# Designing a minibinder for a Pseudonocardia DUF1772 domain-containing protein

Target sequence: MSSRRRRTGPALALARLTHVQWFAVNLYEAVVRIPERLADEHDRTDRPRGRGPLRRGSPARYHVPAIPLVLGSAVAAVATGPRSTGARRATVTAAGSSLAATVLTGYLVRTVNLRLLDDGGPITPDERDRLLARWDAVNGVRLVLLAVATAGFEYAARSGPETR

Starting binder: QSLIARFFLGFFFQQMYDDFQEIIDDIEEDPDISEEEKERKIDDFRERFKTAMELVQILAVLVLAE

Predicted starting complex, target first:
């Protein structure tokens, strides 16, 4: 049964919004250099112990709720989204890019963010440089993946009309 | 949909302004750097925050233009 779609379905609309928002958050962090700030704060003499990755100013406070929304809306968009070949391919590609970006986020958390936010020993200048360079490089790839995801969901949404 | 998009964007902007203020306050309270270094860091962060918000605002316009 072919359906006539006159406007974007709710799952696809949500996927567009959540991925734009997640892209914007990651762009914000890159431009303002949030990881550099975390590295500079790591060894402050007045830093409260035991507050870990959820302390004041931590990006985890706004990233953790975003991930279920991003992945959930992407899956829902694939499951309930458009049936035309082009729009379906765009939706699946966007979801794949979103999953890849999520994997890179896990990698960054494990290898960079947890170290910048821990209560461990001082961060040497060499370690600081390595951590920040890794974050910059991987976040650059993550931004591209999120741009592809956003563009894919946007293309699928604009392809809603069945006929010309 | 446009109303929902404006709500999400408004929430995002509010969170980033709150984050901005917290970062400024943290720099002001830092006991390990001079007042001159605090001023330099705050000025640099303000410039970067302004740039970031301008870029995000362009994205918001593109999303809402639909």
């Amino acid at each position: 049964m072919s359906s006539r779609r006159r406007r974007t379905g709710p799952a696809l609309a949500l996927a567009r919004l959540t991925h734009v928002q997640w892209f914007a958050v990651n762009l914000y962090e890159a431009v303002v250099r949030i990881p550099e700030r975390l590295a500079d704060e790591h060894d402050r003499t007045d830093r409260p112990r035991g507050r870990g990755p959820l302390r004041r100013g931590s990006p985890a406070r706004y990233h953790v709720p975003a991930i279920p929304l991003v992945l959930g809306s992407a899956v829902a968009a694939v499951a309930t989204g458009p049936r035309s070949t082009g729009a379906r391919r765009a939706t699946v590609t966007a979801a794949g890019s979103s999953l890849a970006a999520t994997v890179l986020t896990g990698y960054l958390v494990r290898t960079v963010n947890l170290r910048l936010l821990d209560d461990g020993g001082p961060i040497t200048p060499d370690e600081r440089d390595r951590l920040l360079a890794r974050w910059d490089a991987v976040n650059g790839v993550r931004l591209v993946l999120l741009a592809v995801a956003t563009a894919g969901f946007e293309y699928a949404a604009r392809s809603g009309p069945e006929t010309r | 949909q446009s109303l929902i998009a404006r709500f999400f964007l408004g929430f995002f902007f509010q969170q980033m302004y709150d984050d901005f203020q917290e970062i400024i306050d943290d720099i002001e309270e830092d006991p390990d750097i001079s007042e001159e270094e605090k001023e330099r860091k705050i000025d640099d962060f303000r410039e970067r925050f302004k740039t970031a918000m301008e870029l995000v605002q362009i994205l918001a316009v593109l999303v809402l233009a639909e």

All structures and outcomes here are computed predictions, not laboratory measurements.

## Design 1

Q: The starting binder is the parent until a design outranks it. What follows from changing its D to T at position 30, D to Y at 32, F to N at 49 and L to F at 59?

A: A large predicted loss, with no reliable pose. The parent's loop aspartates contact target R44 and T45, while positions 49 and 59 in helix 2 rest against target Y28 and F23. No single substitution can be blamed.

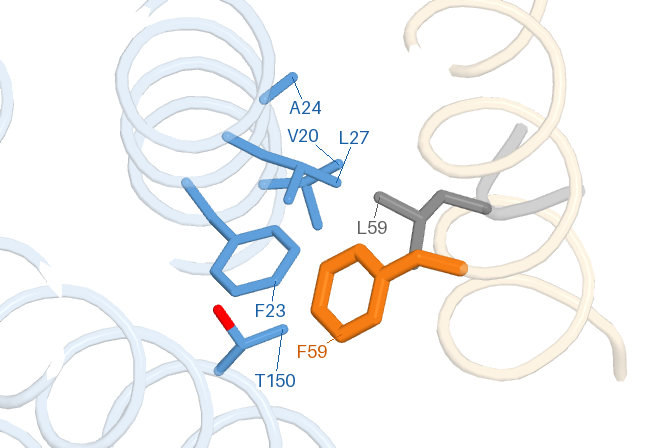
L to F at position 59, with the old side chain gray, the new one orange, and target residues including F23 and A24 blue. Only one of the repeated predictions is pictured each time, with dashes for its possible hydrogen bonds; the discussion ignores those that don't recur across predictions.

## Design 2

Q: How does the binder fare with A to L at position 5, I to E at 23, D to E at 26 and D to S at 32?

A: It ranks far lower. Position 26 loses its salt bridges to target R37 and R56, and position 32 releases target T45. Both new glutamates lie near target E41, suggesting charge repulsion.

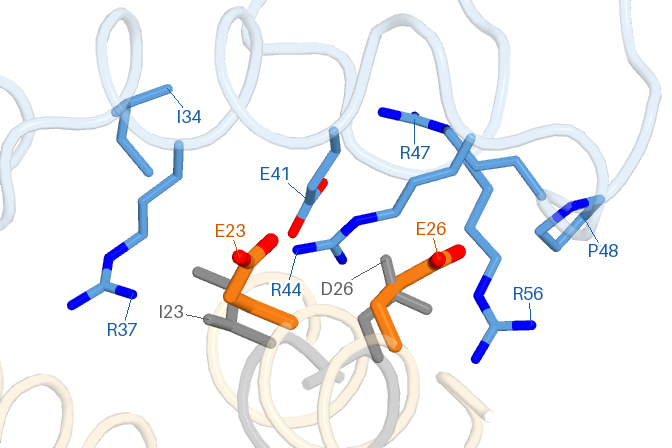
D to E at position 26 and I to E at 23, with target R37, E41 and R56.

## Design 3

Q: What about E to Q at position 22, I to Y at 23, D to E at 32 and R to I at 48?

A: This comes out far behind in the prediction, its placement uncertain. In the parent, positions 22, 32 and 48 hydrogen-bond to the target backbone at G57, T45 and V31, respectively; these bonds may be disturbed.

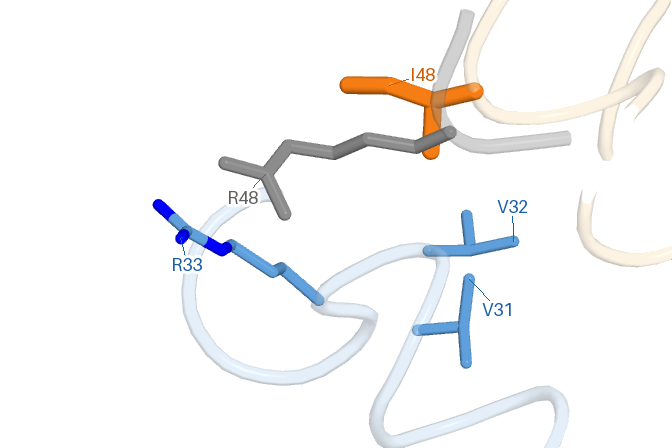
R to I at position 48, with target V31, V32 and R33.

## Design 4

Q: What comes of I to F at position 4, A to M at 5, F to L at 49 and L to M at 59?

A: The predicted loss is large, and no dependable pose emerges. The original side chains meet target L17, Y28 and F23. All the replacements are hydrophobic, so shape may matter too.

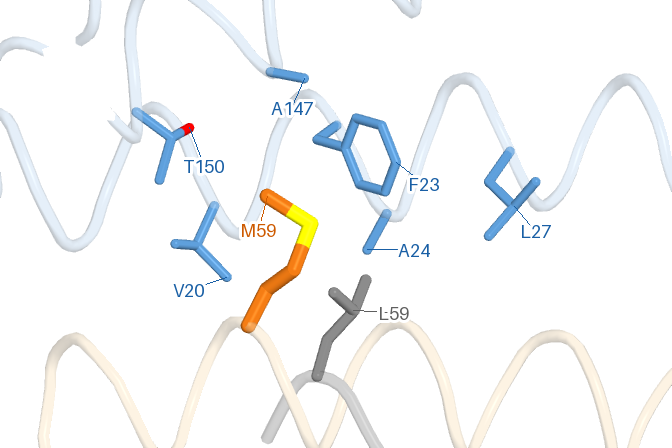
L to M at position 59, with target V20, F23 and A24.

## Design 5

Q: Where does the binder rank with F to L at position 8, F to I at 12, A to Q at 52 and V to K at 56?

A: Far lower, without a trustworthy pose. The parent's phenylalanines cover target L14, L17, A24 and V25, while positions 52 and 56 face target Y28, V31 and A24. Removing rings and adding long polar side chains probably suits this nonpolar surface poorly.

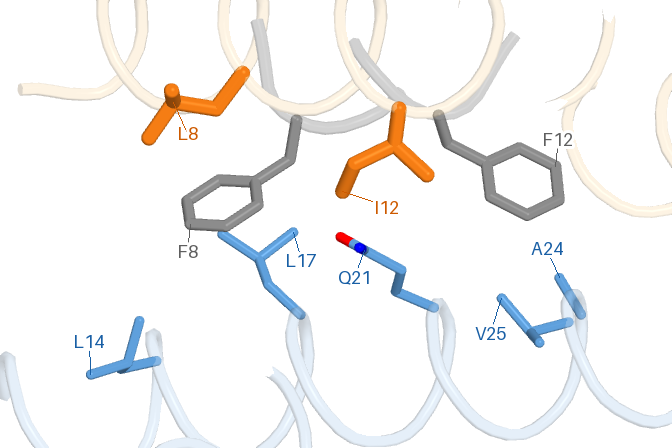
F to I at position 12 and F to L at 8, overlaid on the parent's pose, with target L17, A24 and V25.

## Design 6

Q: What is the effect of D to E at position 26, D to E at 32, K to F at 41 and F to V at 49?

A: A large predicted loss, with the pose unresolved. Phenylalanine cannot keep binder K41's salt bridge to target D40, and valine offers target Y28 less surface. Either could contribute, as could the longer acids.

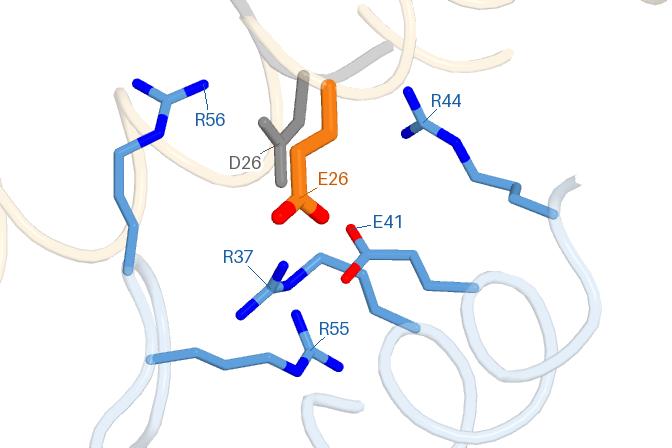
D to E at position 26, overlaid on the parent's pose, with target R37, E41 and R56.

## Design 7

Q: How do A to H at position 5, D to E at 26, D to W at 30 and D to Y at 32 fare?

A: The design ranks lower. Position 26 trades salt bridges with target R37 and R56 for one with R49. Binder W30 lies against target D40 and R44, but the loop's salt bridge to R44 and hydrogen bonds to T45 disappear, perhaps outweighing that packing.

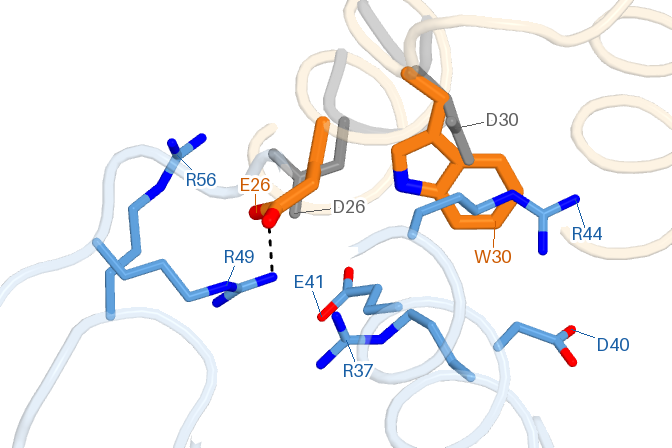
D to E at position 26 and D to W at 30, with target D40, E41, R44 and R49.

## Design 8

Q: What does D to N at position 26 do alone?

A: It ranks about level, so the parent stays. The neutral amide hydrogen-bonds to target E41 but gives up salt bridges to R37 and R56. Relieved repulsion may offset lost attraction.

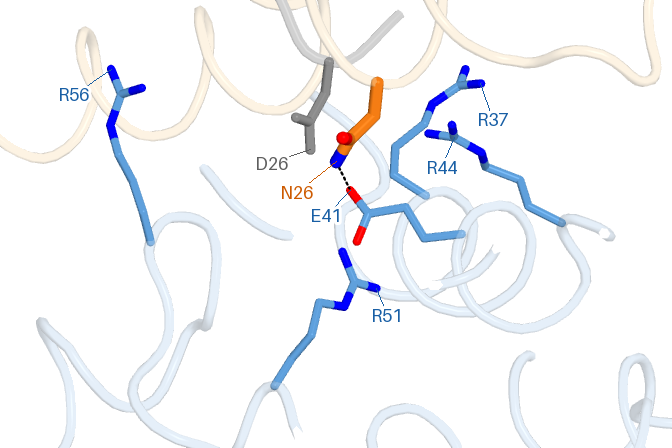
D to N at position 26, with target R37, E41 and R44.

## Design 9

Q: And I to L at position 23, in helix 1?

A: It comes out behind in the prediction. Leucine still touches target R37 and adds a backbone hydrogen bond, but contacts elsewhere with target L14, G57 and Y62 vanish. The different branching may shift the helix.

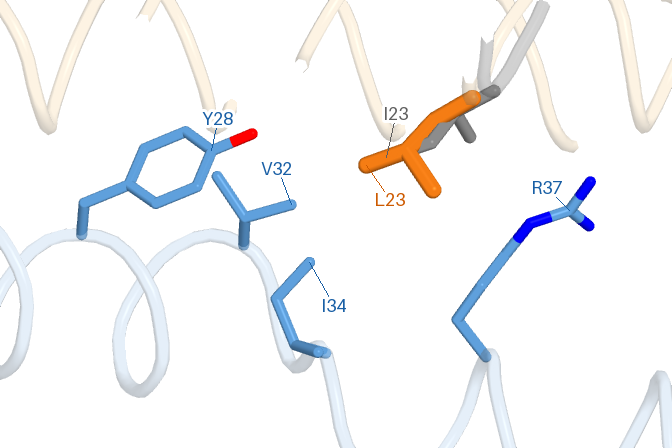
I to L at position 23, with target I34 and R37.

## Design 10

Q: How does F to M at position 8, in helix 1, compare?

A: It roughly ties and is not kept. Methionine retains target L17 and exchanges L14 for T18 and Q21, suggesting that a flexible hydrophobic chain can replace this ring.

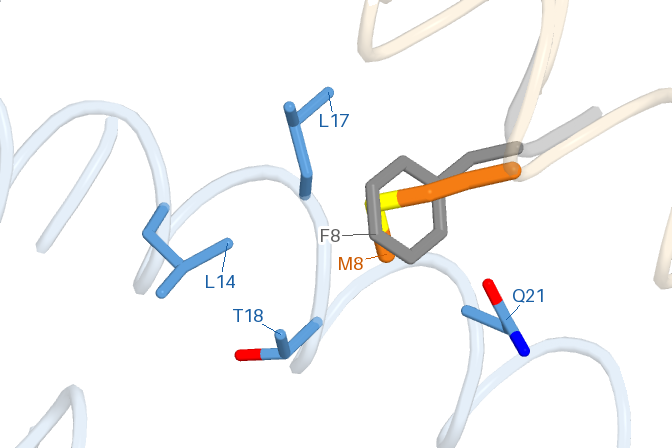
F to M at position 8, with target L14, L17, T18 and Q21.

## Design 11

Q: What follows from V to I at position 56, in helix 2?

A: Essentially no predicted change, and the parent remains. Both side chains sit against target A24, where an extra carbon seems tolerated.

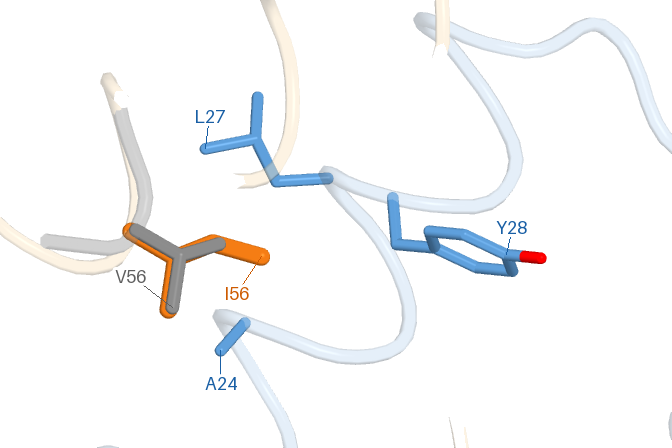
V to I at position 56, with target A24, L27 and Y28.

## Design 12

Q: What about E to L at position 66, the binder's last residue?

A: The ranking holds about steady, leaving the parent in place. Glutamate has no consistent partner here, and leucine only grazes target R16, E154 and R158, charged residues unlikely to reward it.

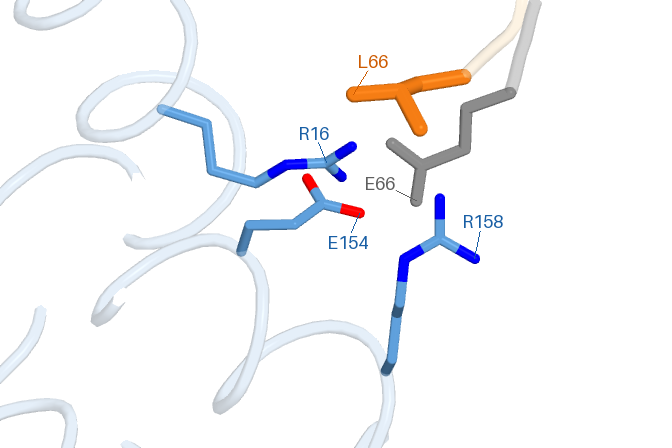
E to L at position 66, with target R16, E154 and R158.

## Design 13

Q: What results from E to D at position 22, I to D at 23, D to S at 32 and L to F at 59?

A: The design falls far behind in the prediction and cannot be placed reliably. The parent uses these positions to contact target R56, R37, T45 and F23, respectively; which disturbance matters is unclear.

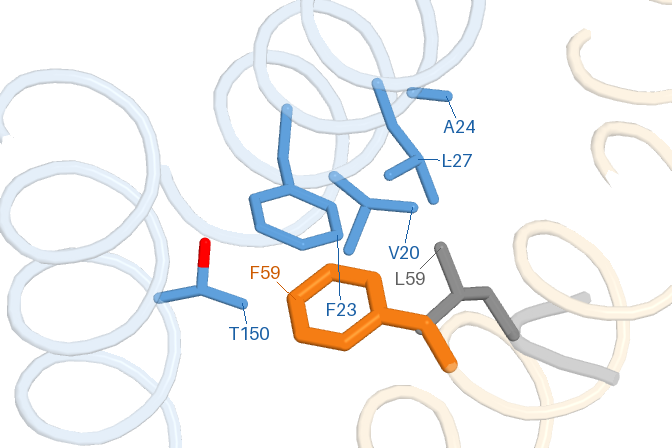
L to F at position 59, with target V20, F23 and L27.

## Design 14

Q: How does D to T at position 32, in the loop, fare alone?

A: It ranks far lower. Aspartate hydrogen-bonds to both the backbone and side chain of target T45, whereas threonine makes no lasting contact. This parent appears to depend on that attachment.

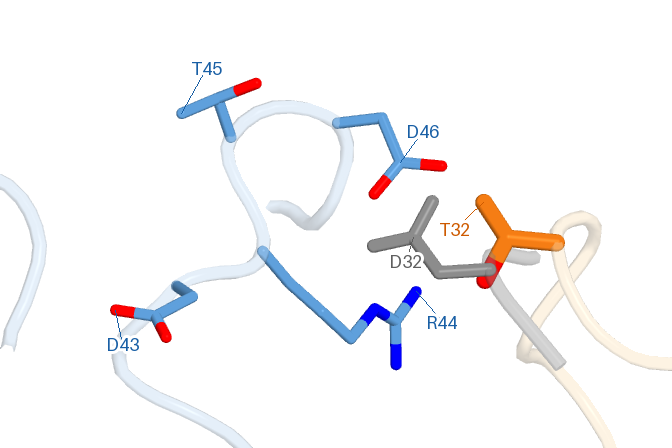
D to T at position 32, with target R44, T45 and D46.

## Design 15

Q: What does M to Y at position 16, in helix 1, do?

A: It brings a large predicted gain and becomes the parent. Methionine touches target Y28 and Y62; tyrosine packs against V25 and Y28 and hydrogen-bonds to Q21. A ring tipped with a hydroxyl plausibly suits this mixed surface. Elsewhere, binder D19 gains a salt bridge to target R61, and binder F8 reaches target L69.

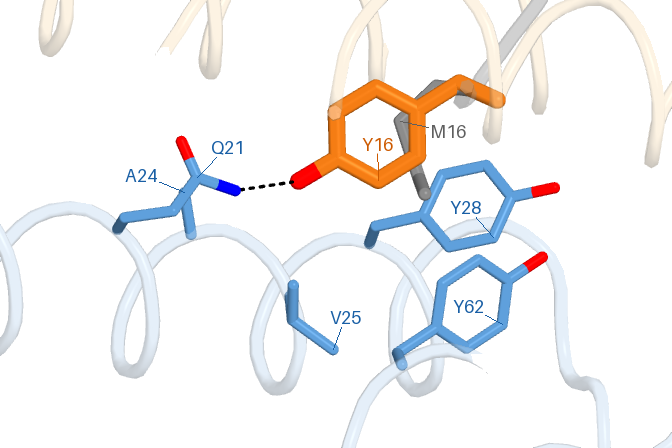
M to Y at position 16, with target Q21, V25, Y28 and Y62.

## Design 16

Q: What happens on adding D to N at position 19, D to N at 26, F to L at 45 and E to D at 66?

A: The design comes out ahead in the prediction, and all four carry forward. Binder N19 loses the salt bridge to target R61, keeps a hydrogen bond to Y28 and adds one to the G57 backbone. Binder N26 gives up target R37 but removes a like charge beside E41. Position 45 moves from target V32 to R37, while position 66 keeps this parent's salt bridge to target R16. Credit cannot be assigned individually.

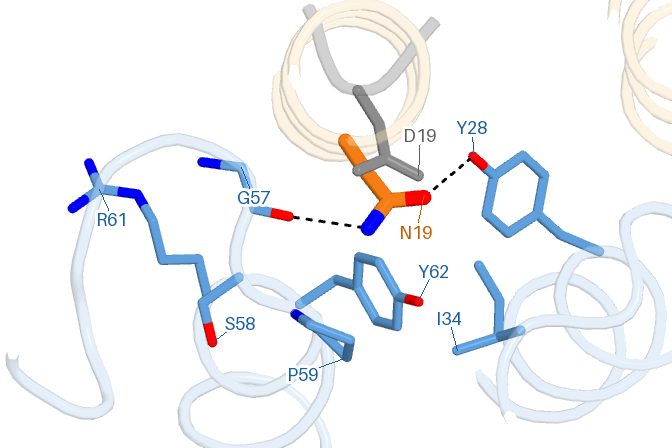
D to N at position 19, with target Y28, G57, R61 and Y62.

## Design 17

Q: How do P to F at position 31, D to T at 32, K to R at 41 and L to G at 55 compare?

A: They rank about even with the parent and are not adopted. Their contacts with target D46, T45, D40 and L27 fade or vanish, which does not explain the tie. Given design 14, the cost of threonine at position 32 seems to depend on the surrounding sequence.

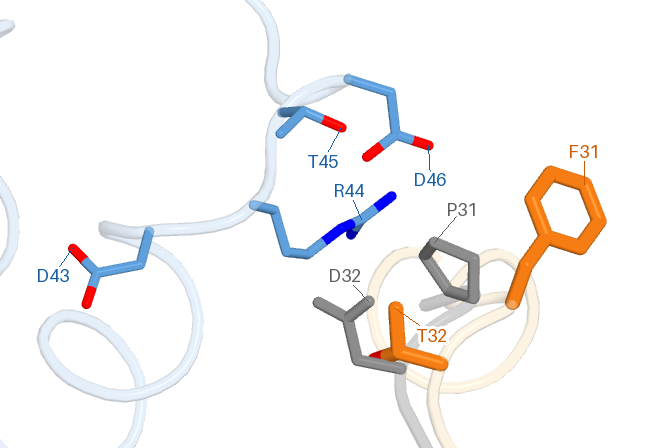
D to T at position 32 and P to F at 31, with target T45 and D46.

## What this target wants

Design 16 is the best overall, ranking far higher than the start: QSLIARFFLGFFFQQYYDNFQEIIDNIEEDPDISEEEKERKIDDLRERFKTAMELVQILAVLVLAD

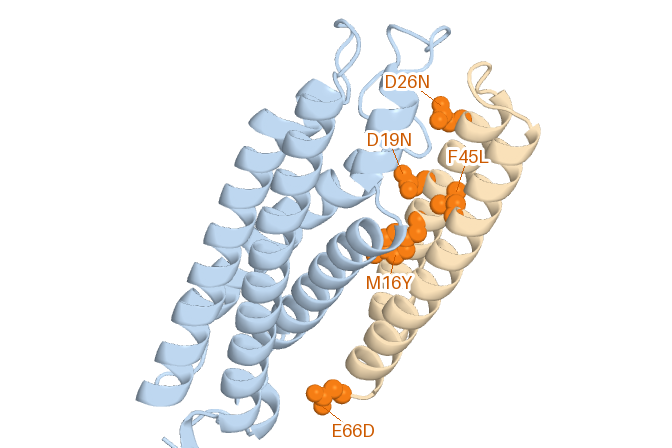
The final complex, with the target pale blue, the binder pale orange and side chains that differ from the start as orange spheres.

The predictions most clearly favor tyrosine at binder position 16, packing against target V25 and Y28 while hydrogen-bonding to Q21. Around it, they favor a nonpolar face: binder F8, F12, F49, A52, V56 and L59 cover the target helix from L17 to V31. Methionine at position 8 and isoleucine at 56 are each tolerated in the starting binder.

At the polar end, they favor isoleucine at position 23 against target R37, and aspartate at 32 against target T45, although that need varies with context. Asparagines at 19 and 26, beside target G57 and E41, are favored as part of a set with leucine at 45 and aspartate at 66.

The predictions discourage leucine at position 23. Glutamate at 26, loss of the ring at 49 and long polar side chains at 52 and 56 also look best avoided, though that evidence comes only from combined substitutions.